# Reading an antibody interface on a BolA-like protein

Target, BolA-like protein 1 from Perkinsus: MSRATYTAILRKVTDRLKPTLINIIDDSAKHASHAPMRGSDRLETHFRVEVVSDGFKGLNRVQRQKLMYSILSEEMDSNPGGTVHALSMSCKTPDEVNNSNH

Starting antibody Fv: VH: QVQLVQSGAEVKKPGSSVKVSCKASGGSSSNYQISWVRQAPGQGLEWMGGIIPVIAYTNYAQKFQGRVTITADESTSTAYMELSSLRSEDTAVYYCARKDINKYSPLAFDIWGQGTMVTVSS VL: DIQMTQSPSTLSASVGDRVTITCRASQSKLFITAWYQQKPGKAPKLLIYKDSNLQSGVPSRFSGSGSGTEFTLTISSLQPDDFATYYCQQSTLFEATFGGGTKVEIK

Predicted structure:
């Protein structure tokens, strides 16, 4: 199940944000034909990423998105070797998740 | 389907080291953590640390920092825990336990190894 | 550094009793609470995950509740198979801490 882009997202976000929770959903099959476009088993183009980390403390939604794109810049298709076309994200602090679970 | 099988019991002298293995068998996901949990005779469960093998990310309980090393070999689906500078109070059963780090999983240790007894005596 | 206080440490009960075990965490931040049952000579068995979800194959007489820093495991009508030691656990993605355990004994 491990894939190069999926694993890179997991590694980079884990190293930079030390999240209390992370969920990475590869939606690429929902948005692609069966034809491969690169040398891997299939292209990894569409992801949903949910991250809970104290690293987001004091950041608004736009700042959190900018931080995540900064962390994952090499994976985005705007850079050479990147394949990610669409990245949907939910970025929260532990306190925000705890307050919403009531 | 997934099982964790640990190495056999060990008898060790104080000051030595022990290395316990934990092999996953029956299909596996690359998105899991393997943790080590010990239990001294008549005592409770004590989390020692864990590893996410696919990214080689380790985390250790503060109590064991500096004495424990957790590693994994993805090619054999095996994790290892090495505890150094053994003392008699390290006599315990050592469990490995696995959790899937997928949001839709329990995010709890739902698969446990059988345990490895380590006895430290002179 | 999560610290867990579990009470009581030992509990004597009869078949049919309602049993409640309490676990208190040192922090009110995000925790994923789990409960485990352990019988002598065996590895722990997961009962409750994510605070209140019943693990597959676990009898419905077991339930978990709580929020913030205080969590409970309840056995609504104790059965002979339920005499065991119970552990709470709080965790983040990478770290975990167990409570001290509660031994449930026949009265």
């Amino acid at each position: 199940m491990s894939r190069a882009t999926y694993t890179a997202i997991l590694r980079k976000v884990t190293d930079r944000l030390k999240p209390t929770l992370i969920n990475i959903i590869d939606d690429s099959a929902k948005h692609a034909s069966h034809a491969p476009m690169r040398g891997s088993d299939r292209l990894e183009t569409h992801f949903r990423v949910e991250v809970v980390s104290d690293g987001f403390k004091g950041l608004n939604r736009v700042q959190r998105q900018k931080l995540m794109y900064s962390i994952l810049s090499e994976e985005m298709d705007s850079n050479p070797g990147g394949t990610v076309h669409a990245l949907s994200m939910s970025c929260k602090t532990p306190d925000e998740v705890n307050n919403s679970n009531h | 389907q997934v099982q964790l099988v640990q190495s056999g019991a060990e008898v060790k002298k104080p000051g030595s080291s022990v290395k316990v293995s934990c092999k996953a068998s029956g299909g596996s996901s690359s998105n899991y953590q393997i943790s080590w949990v010990r239990q001294a005779p008549g005592q409770g469960l004590e989390w020692m640390g864990g590893i996410i093998p696919v990214i080689a990310y380790t985390n250790y309980a503060q109590k064991f920092q500096g004495r424990v090393t957790i590693t994994a070999d993805e090619s054999t689906s095996t994790a290892y825990m090495e505890l150094s500078s053994l003392r008699s109070e390290d006599t315990a059963v050592y469990y490995c336990a696995r959790k899937d780090i997928n949001k839709y999983s329990p995010l709890a240790f739902d698969i446990w190894g059988q345990g490895t007894m380590v006895t430290v005596s002179s | 550094d999560i610290q867990m206080t579990q009470s009581p440490s030992t509990l004597s009960a009869s078949v049919g009793d309602r049993v409640t075990i309490t676990c208190r965490a040192s922090q009110s931040k995000l925790f994923i609470t789990a409960w485990y049952q352990q019988k002598p000579g065996k590895a722990p068995k997961l009962l409750i995950y994510k605070d209140s979800n019943l693990q597959s194959g676990v009898p419905s007489r077991f339930s978990g509740s709580g929020s913030g820093t205080e969590f409970t495991l309840t056995i609504s009508s104790l059965q002979p198979d339920d005499f065991a030691t119970y552990y709470c656990q709080q965790s983040t993605l990478f770290e975990a801490t167990f409570g001290g355990g509660t031994k449930v004994e026949i009265k």

The site combines a helical face (Y6, T7, L10, R11, T14), loop residues K18 and P19, a strand running from T20 to N23, and nearby E50, V97 and N98. All structures and binding outcomes here are computed predictions, not measurements.

Binder residues carry HC or LC for the heavy or light chain, numbered sequentially along each; unprefixed residues belong to the target. Each mutant is made from and compared with the reference, the best design so far.

## 1. HC K103Y, LC L30I and LC T92S

HC K103 lies against N23 and forms a salt bridge with E50. LC L30 touches L21 and V97, and LC T92 touches T20. The modeled complex suggests that these substitutions leave binding about the same, so the reference stays.

The tyrosine trades the salt bridge for contact with I25, the isoleucine keeps both partners, and the serine adds a hydrogen bond to the T20 backbone. Gains and losses may cancel.

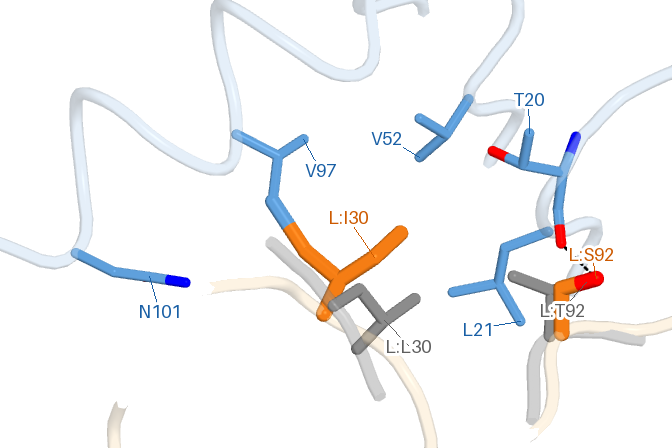
LC L30I and LC T92S near T20, L21 and V97, with old side chains gray, new ones orange and target residues blue. In every panel, a dashed line is a polar contact in that particular model; a bond that most other predictions lack is treated as absent in the text.

## 2. HC Y57Q, HC Y104H and LC L30Q

HC Y57 rests on T14, HC Y104 on I25, and LC L30 on L21 and V97. Scored against the target, this mutant shows a large predicted loss in affinity.

No reliable pose emerges. All three side chains become more polar, which plausibly weakens several nonpolar contacts at once.

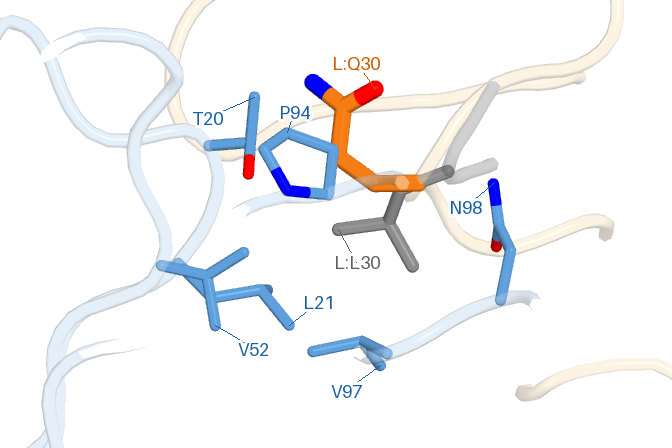
LC L30Q overlaid on the reference pose, near L21 and V97.

## 3. LC L30Q and LC L93R

LC L30 sits on L21 and V97, while LC L93 touches I22 and hydrogen-bonds to T20, backbone to backbone. With these substitutions, the predicted interaction is far weaker than the reference's.

The pose is uncertain. An amide and a charged group are probably poor partners for these hydrophobic residues.

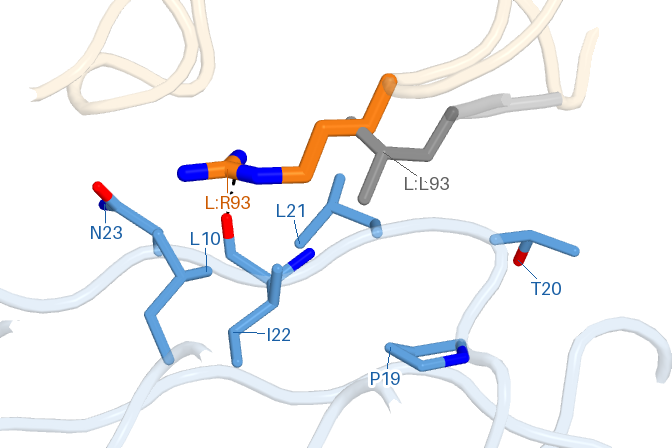
LC L93R with T20, L21 and I22.

## 4. HC S30Q and LC K29Y

HC S30 has no consistent target contact, and LC K29 only grazes N98. Modeling suggests that the pair loosens binding.

The mutant cannot be placed reliably, and such sparse starting contacts do not explain the loss.

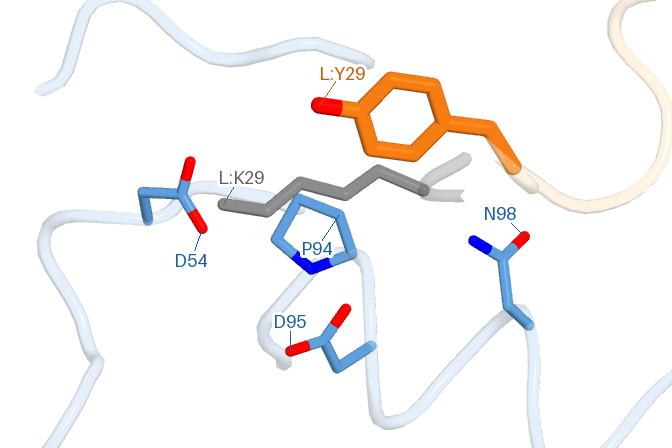
LC K29Y overlaid on the reference pose, near D54 and N98.

## 5. LC K29V and LC L30I

These neighbors in CDR-L1 brush N98 and cover L21 and V97, respectively. The computed result is a loss in affinity.

No dependable pose results. LC L30I was tolerated in mutant 1, so the valine, or two adjacent beta-branched residues, may be responsible.

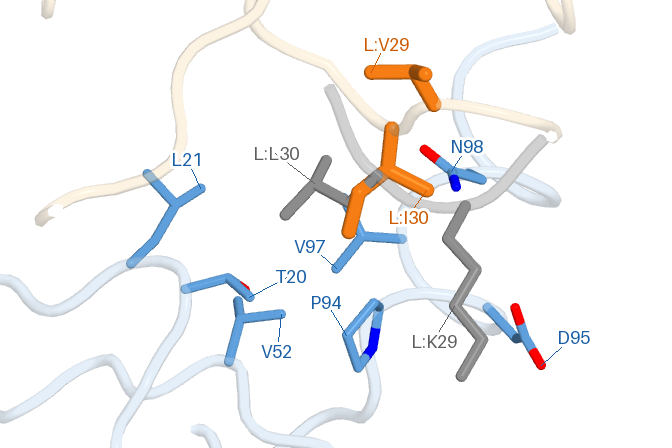
LC K29V and LC L30I overlaid on the reference pose, near L21, V97 and N98.

## 6. HC Y57L, HC Y104H and LC S28Q

The two tyrosines contact T14 and I25, and LC S28 makes a backbone hydrogen bond to N98. Carrying these substitutions, the binder is expected to interact far more weakly.

Its placement is unresolved. As in mutant 2, both tyrosines are gone, suggesting that at least one matters.

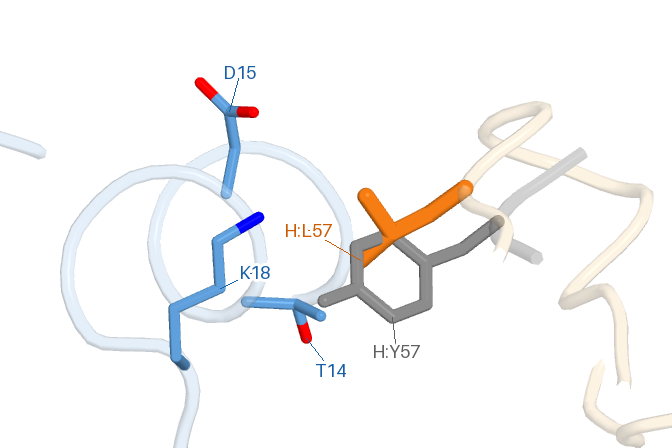
HC Y57L with T14, D15 and K18.

## 7. HC Y57K and LC L93W

HC Y57 covers T14, and LC L93 lies along the strand at T20 and I22. The model suggests that this pair loosens binding greatly.

There is no trustworthy pose. Lysine lacks the ring's flat surface, and tryptophan may crowd the backbone pairing.

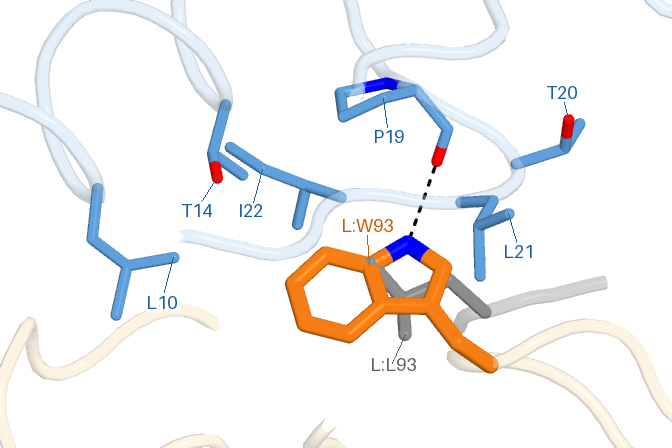
LC L93W with P19, T20 and I22.

## 8. LC L30M and LC F94Y

LC L30 meets L21 and V97, while LC F94 meets T14 and P19. This mutant is predicted to lose affinity.

Both changes are conservative, yet the pose is uncertain. Methionine's flexibility or tyrosine's extra hydroxyl could be the cost.

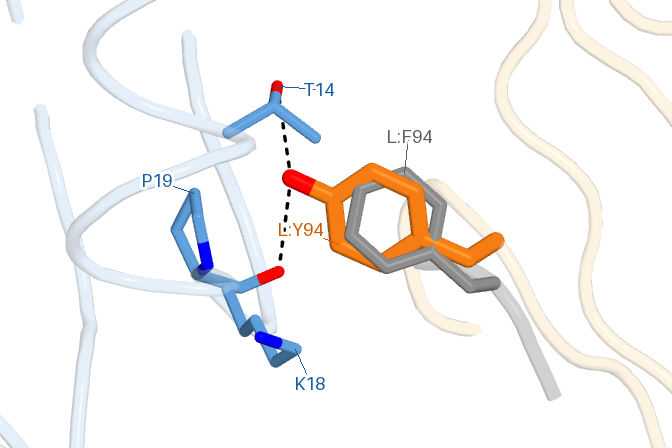
LC F94Y with T14, K18 and P19.

## 9. HC Y57L and LC F94L

Both original rings touch T14, and LC F94 also reaches P19. With two leucines instead, the computed interaction is far weaker than the reference's.

No clear pose is found. Removing both rings may leave T14 poorly covered.

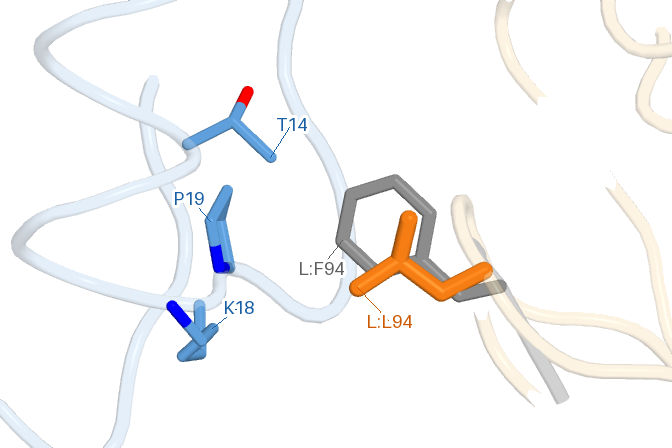
LC F94L with T14, K18 and P19.

## 10. LC L30I and LC F94L

LC L30 contacts L21 and V97, and LC F94 contacts T14 and P19. The modeled complex suggests that this pair tightens binding greatly, and it becomes the reference.

LC I30 keeps its partners and adds N98, including a backbone hydrogen bond. LC L94 touches T14 and K18, while LC L93 picks up P19. The light chain seems to seat better, though neither substitution can be credited alone. That LC F94L is accepted here points toward HC Y57L as the problem in mutant 9.

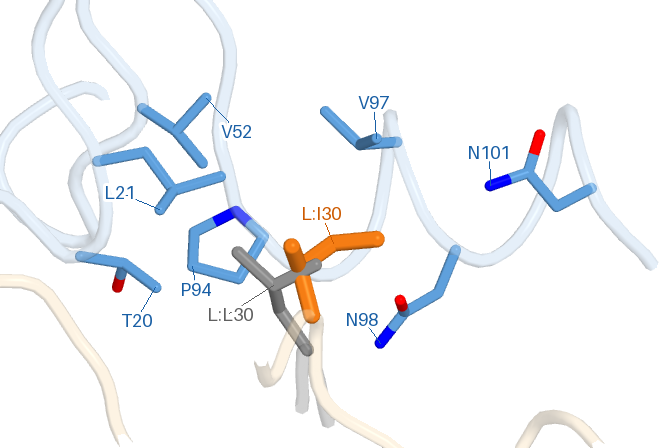
LC L30I with L21, V97 and N98.

## 11. HC I55W and LC K29T

HC I55 nestles against L10, R11 and T14. In the new reference, LC K29 forms a salt bridge with D54. The prediction is a large loss in affinity.

The pose is unreliable. Tryptophan may be too bulky for this helical face, and threonine cannot keep the salt bridge.

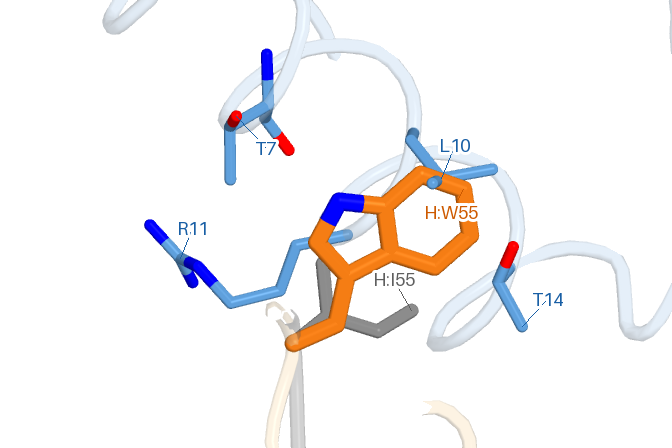
HC I55W overlaid on the reference pose, near L10, R11 and T14.

## 12. HC Y57L and LC T92V

HC Y57 lies on T14 and LC T92 on T20. Carrying both substitutions, the binder forms a far weaker predicted interaction.

No pose is well supported. Valine preserves threonine's shape but drops its hydroxyl. Suspicion again falls on losing HC Y57, though that change is never made alone.

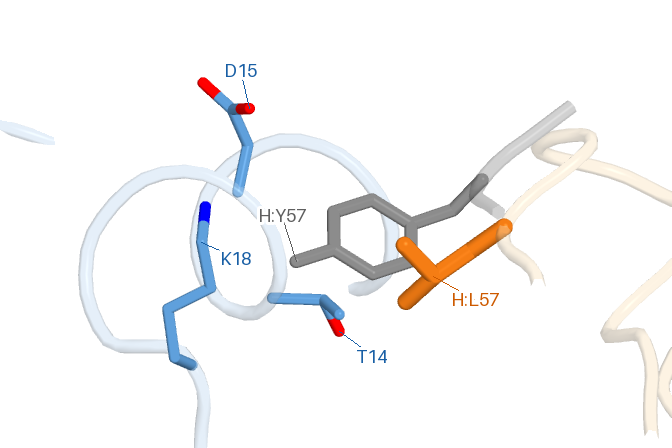
HC Y57L with T14, D15 and K18.

## 13. HC I52Y, HC I55F and LC I30V

HC I52 skims L10, and HC I55 touches L10, R11 and T14. LC I30 contacts L21, V97 and N98. Modeling suggests that these substitutions loosen binding.

Neither new ring holds contact with L10. The valine gains P94 but loses N98 and its hydrogen bond. The original isoleucines may simply fit these surfaces better.

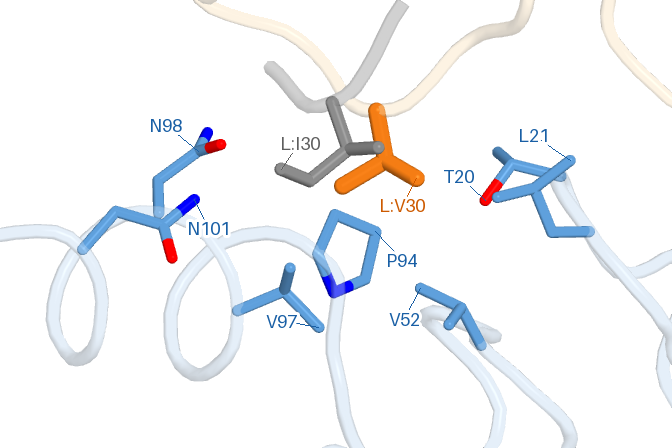
LC I30V with L21, P94, V97 and N98.

## 14. HC K103Y and LC K29I

These lysines form salt bridges, HC K103 with E50 and LC K29 with D54. The mutant shows a predicted gain in affinity and becomes the reference.

HC Y103 lies against L21 and N23 and pairs its backbone with I22, while LC I29 only brushes N98. Closer strand contact plausibly outweighs both lost bridges. However, HC K103Y was also part of the neutral mutant 1, so any benefit may depend on context.

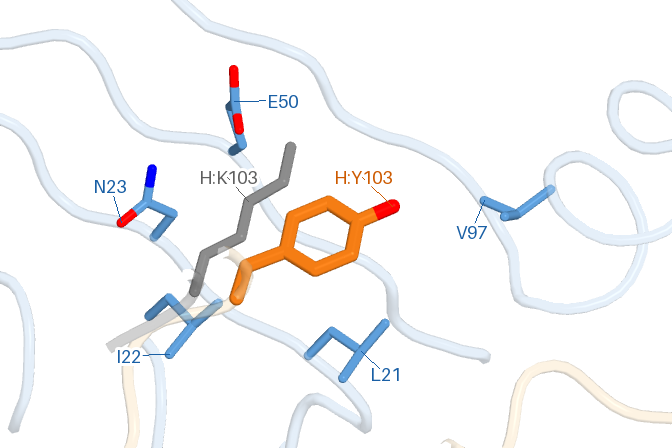
HC K103Y with L21, I22, N23 and E50.

## 15. HC I101S, HC Y103E and LC I30T

HC I101 touches L10, and HC Y103 follows the strand from L21 to N23. LC I30 contacts L21, P94, V97 and N98. With these substitutions, the modeled interaction is far weaker.

The serine loses L10, the glutamate hardly reaches N23, and the threonine keeps only hydrogen bonds to N98. HC I55 also loses T14, and HC Y104 loses N23 and E50. A new hydrogen bond from HC S30 to R3 apparently cannot offset so much lost packing, and E50 may repel the glutamate.

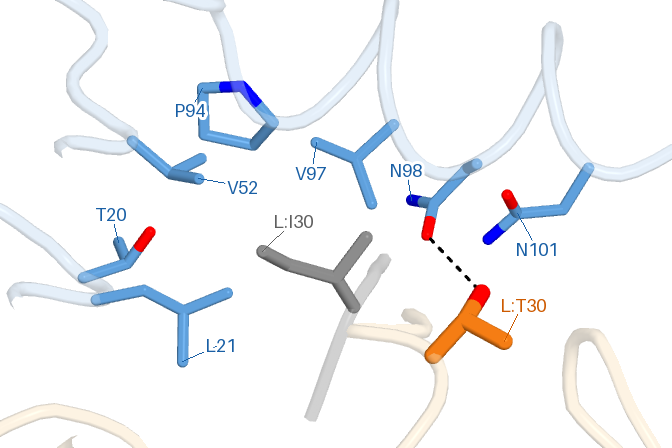
LC I30T with L21, V97 and N98.

## 16. HC V54I, HC S105R and HC P106G

HC V54 lightly touches T7 and L10; the other two make no lasting target contact. The modeled complex suggests that this trio tightens binding, and it becomes the reference.

The longer HC I54 settles on L10. HC R105 and HC G106 still make no steady contact but may reshape CDR-H3: HC Y103 gains packing with I22 and a hydrogen bond to E50. LC I30 loses its packing on N98. The three contributions cannot be separated.

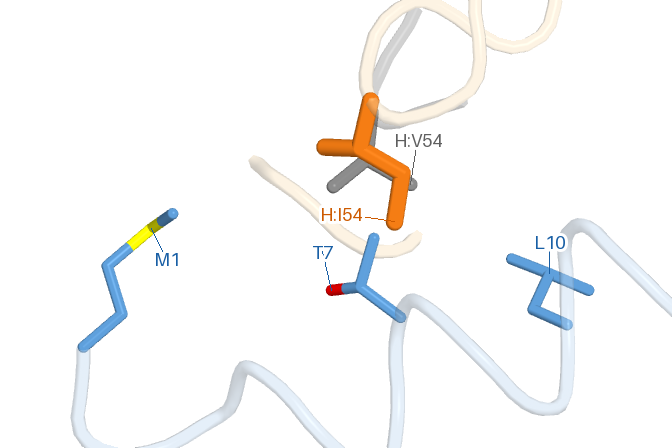
HC V54I with T7 and L10.

## What this target wants

Mutant 16 is the best design, predicted to bind far better than the start, with a confidently modeled interface. It carries HC V54I, HC K103Y, HC S105R, HC P106G, LC K29I, LC L30I and LC F94L.

Final sequence: VH: QVQLVQSGAEVKKPGSSVKVSCKASGGSSSNYQISWVRQAPGQGLEWMGGIIPIIAYTNYAQKFQGRVTITADESTSTAYMELSSLRSEDTAVYYCARKDINYYRGLAFDIWGQGTMVTVSS VL: DIQMTQSPSTLSASVGDRVTITCRASQSIIFITAWYQQKPGKAPKLLIYKDSNLQSGVPSRFSGSGSGTEFTLTISSLQPDDFATYYCQQSTLLEATFGGGTKVEIK

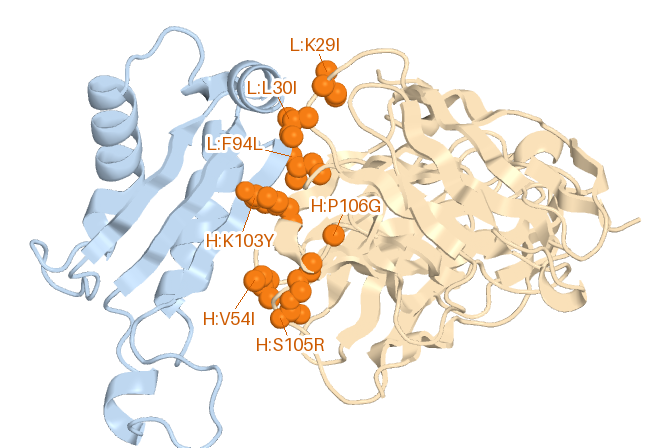
The final complex, with the target pale blue, the binder pale orange and side chains that differ from the start as orange spheres.

On the helix, the predictions favor isoleucines at HC 54, HC 55 and HC 101 around L10, and tyrosine at HC 57 over T14. Along the strand, they favor tyrosines at HC 103 and HC 104, which pack on N23 and hydrogen-bond to E50. In the light chain, they favor isoleucine at LC 30 against V97 and leucines at LC 93 and LC 94 over I22, P19 and K18. Backbone hydrogen bonds from LC L93 to T20 and LC S28 to N98 appear in both the starting and final designs.

The predictions disfavor replacing HC Y57, large rings at HC 55 or LC 93, and polar or charged groups in place of hydrophobic contacts, while the two lysine salt bridges appear dispensable. Because every mutant combines substitutions, these preferences remain inferences.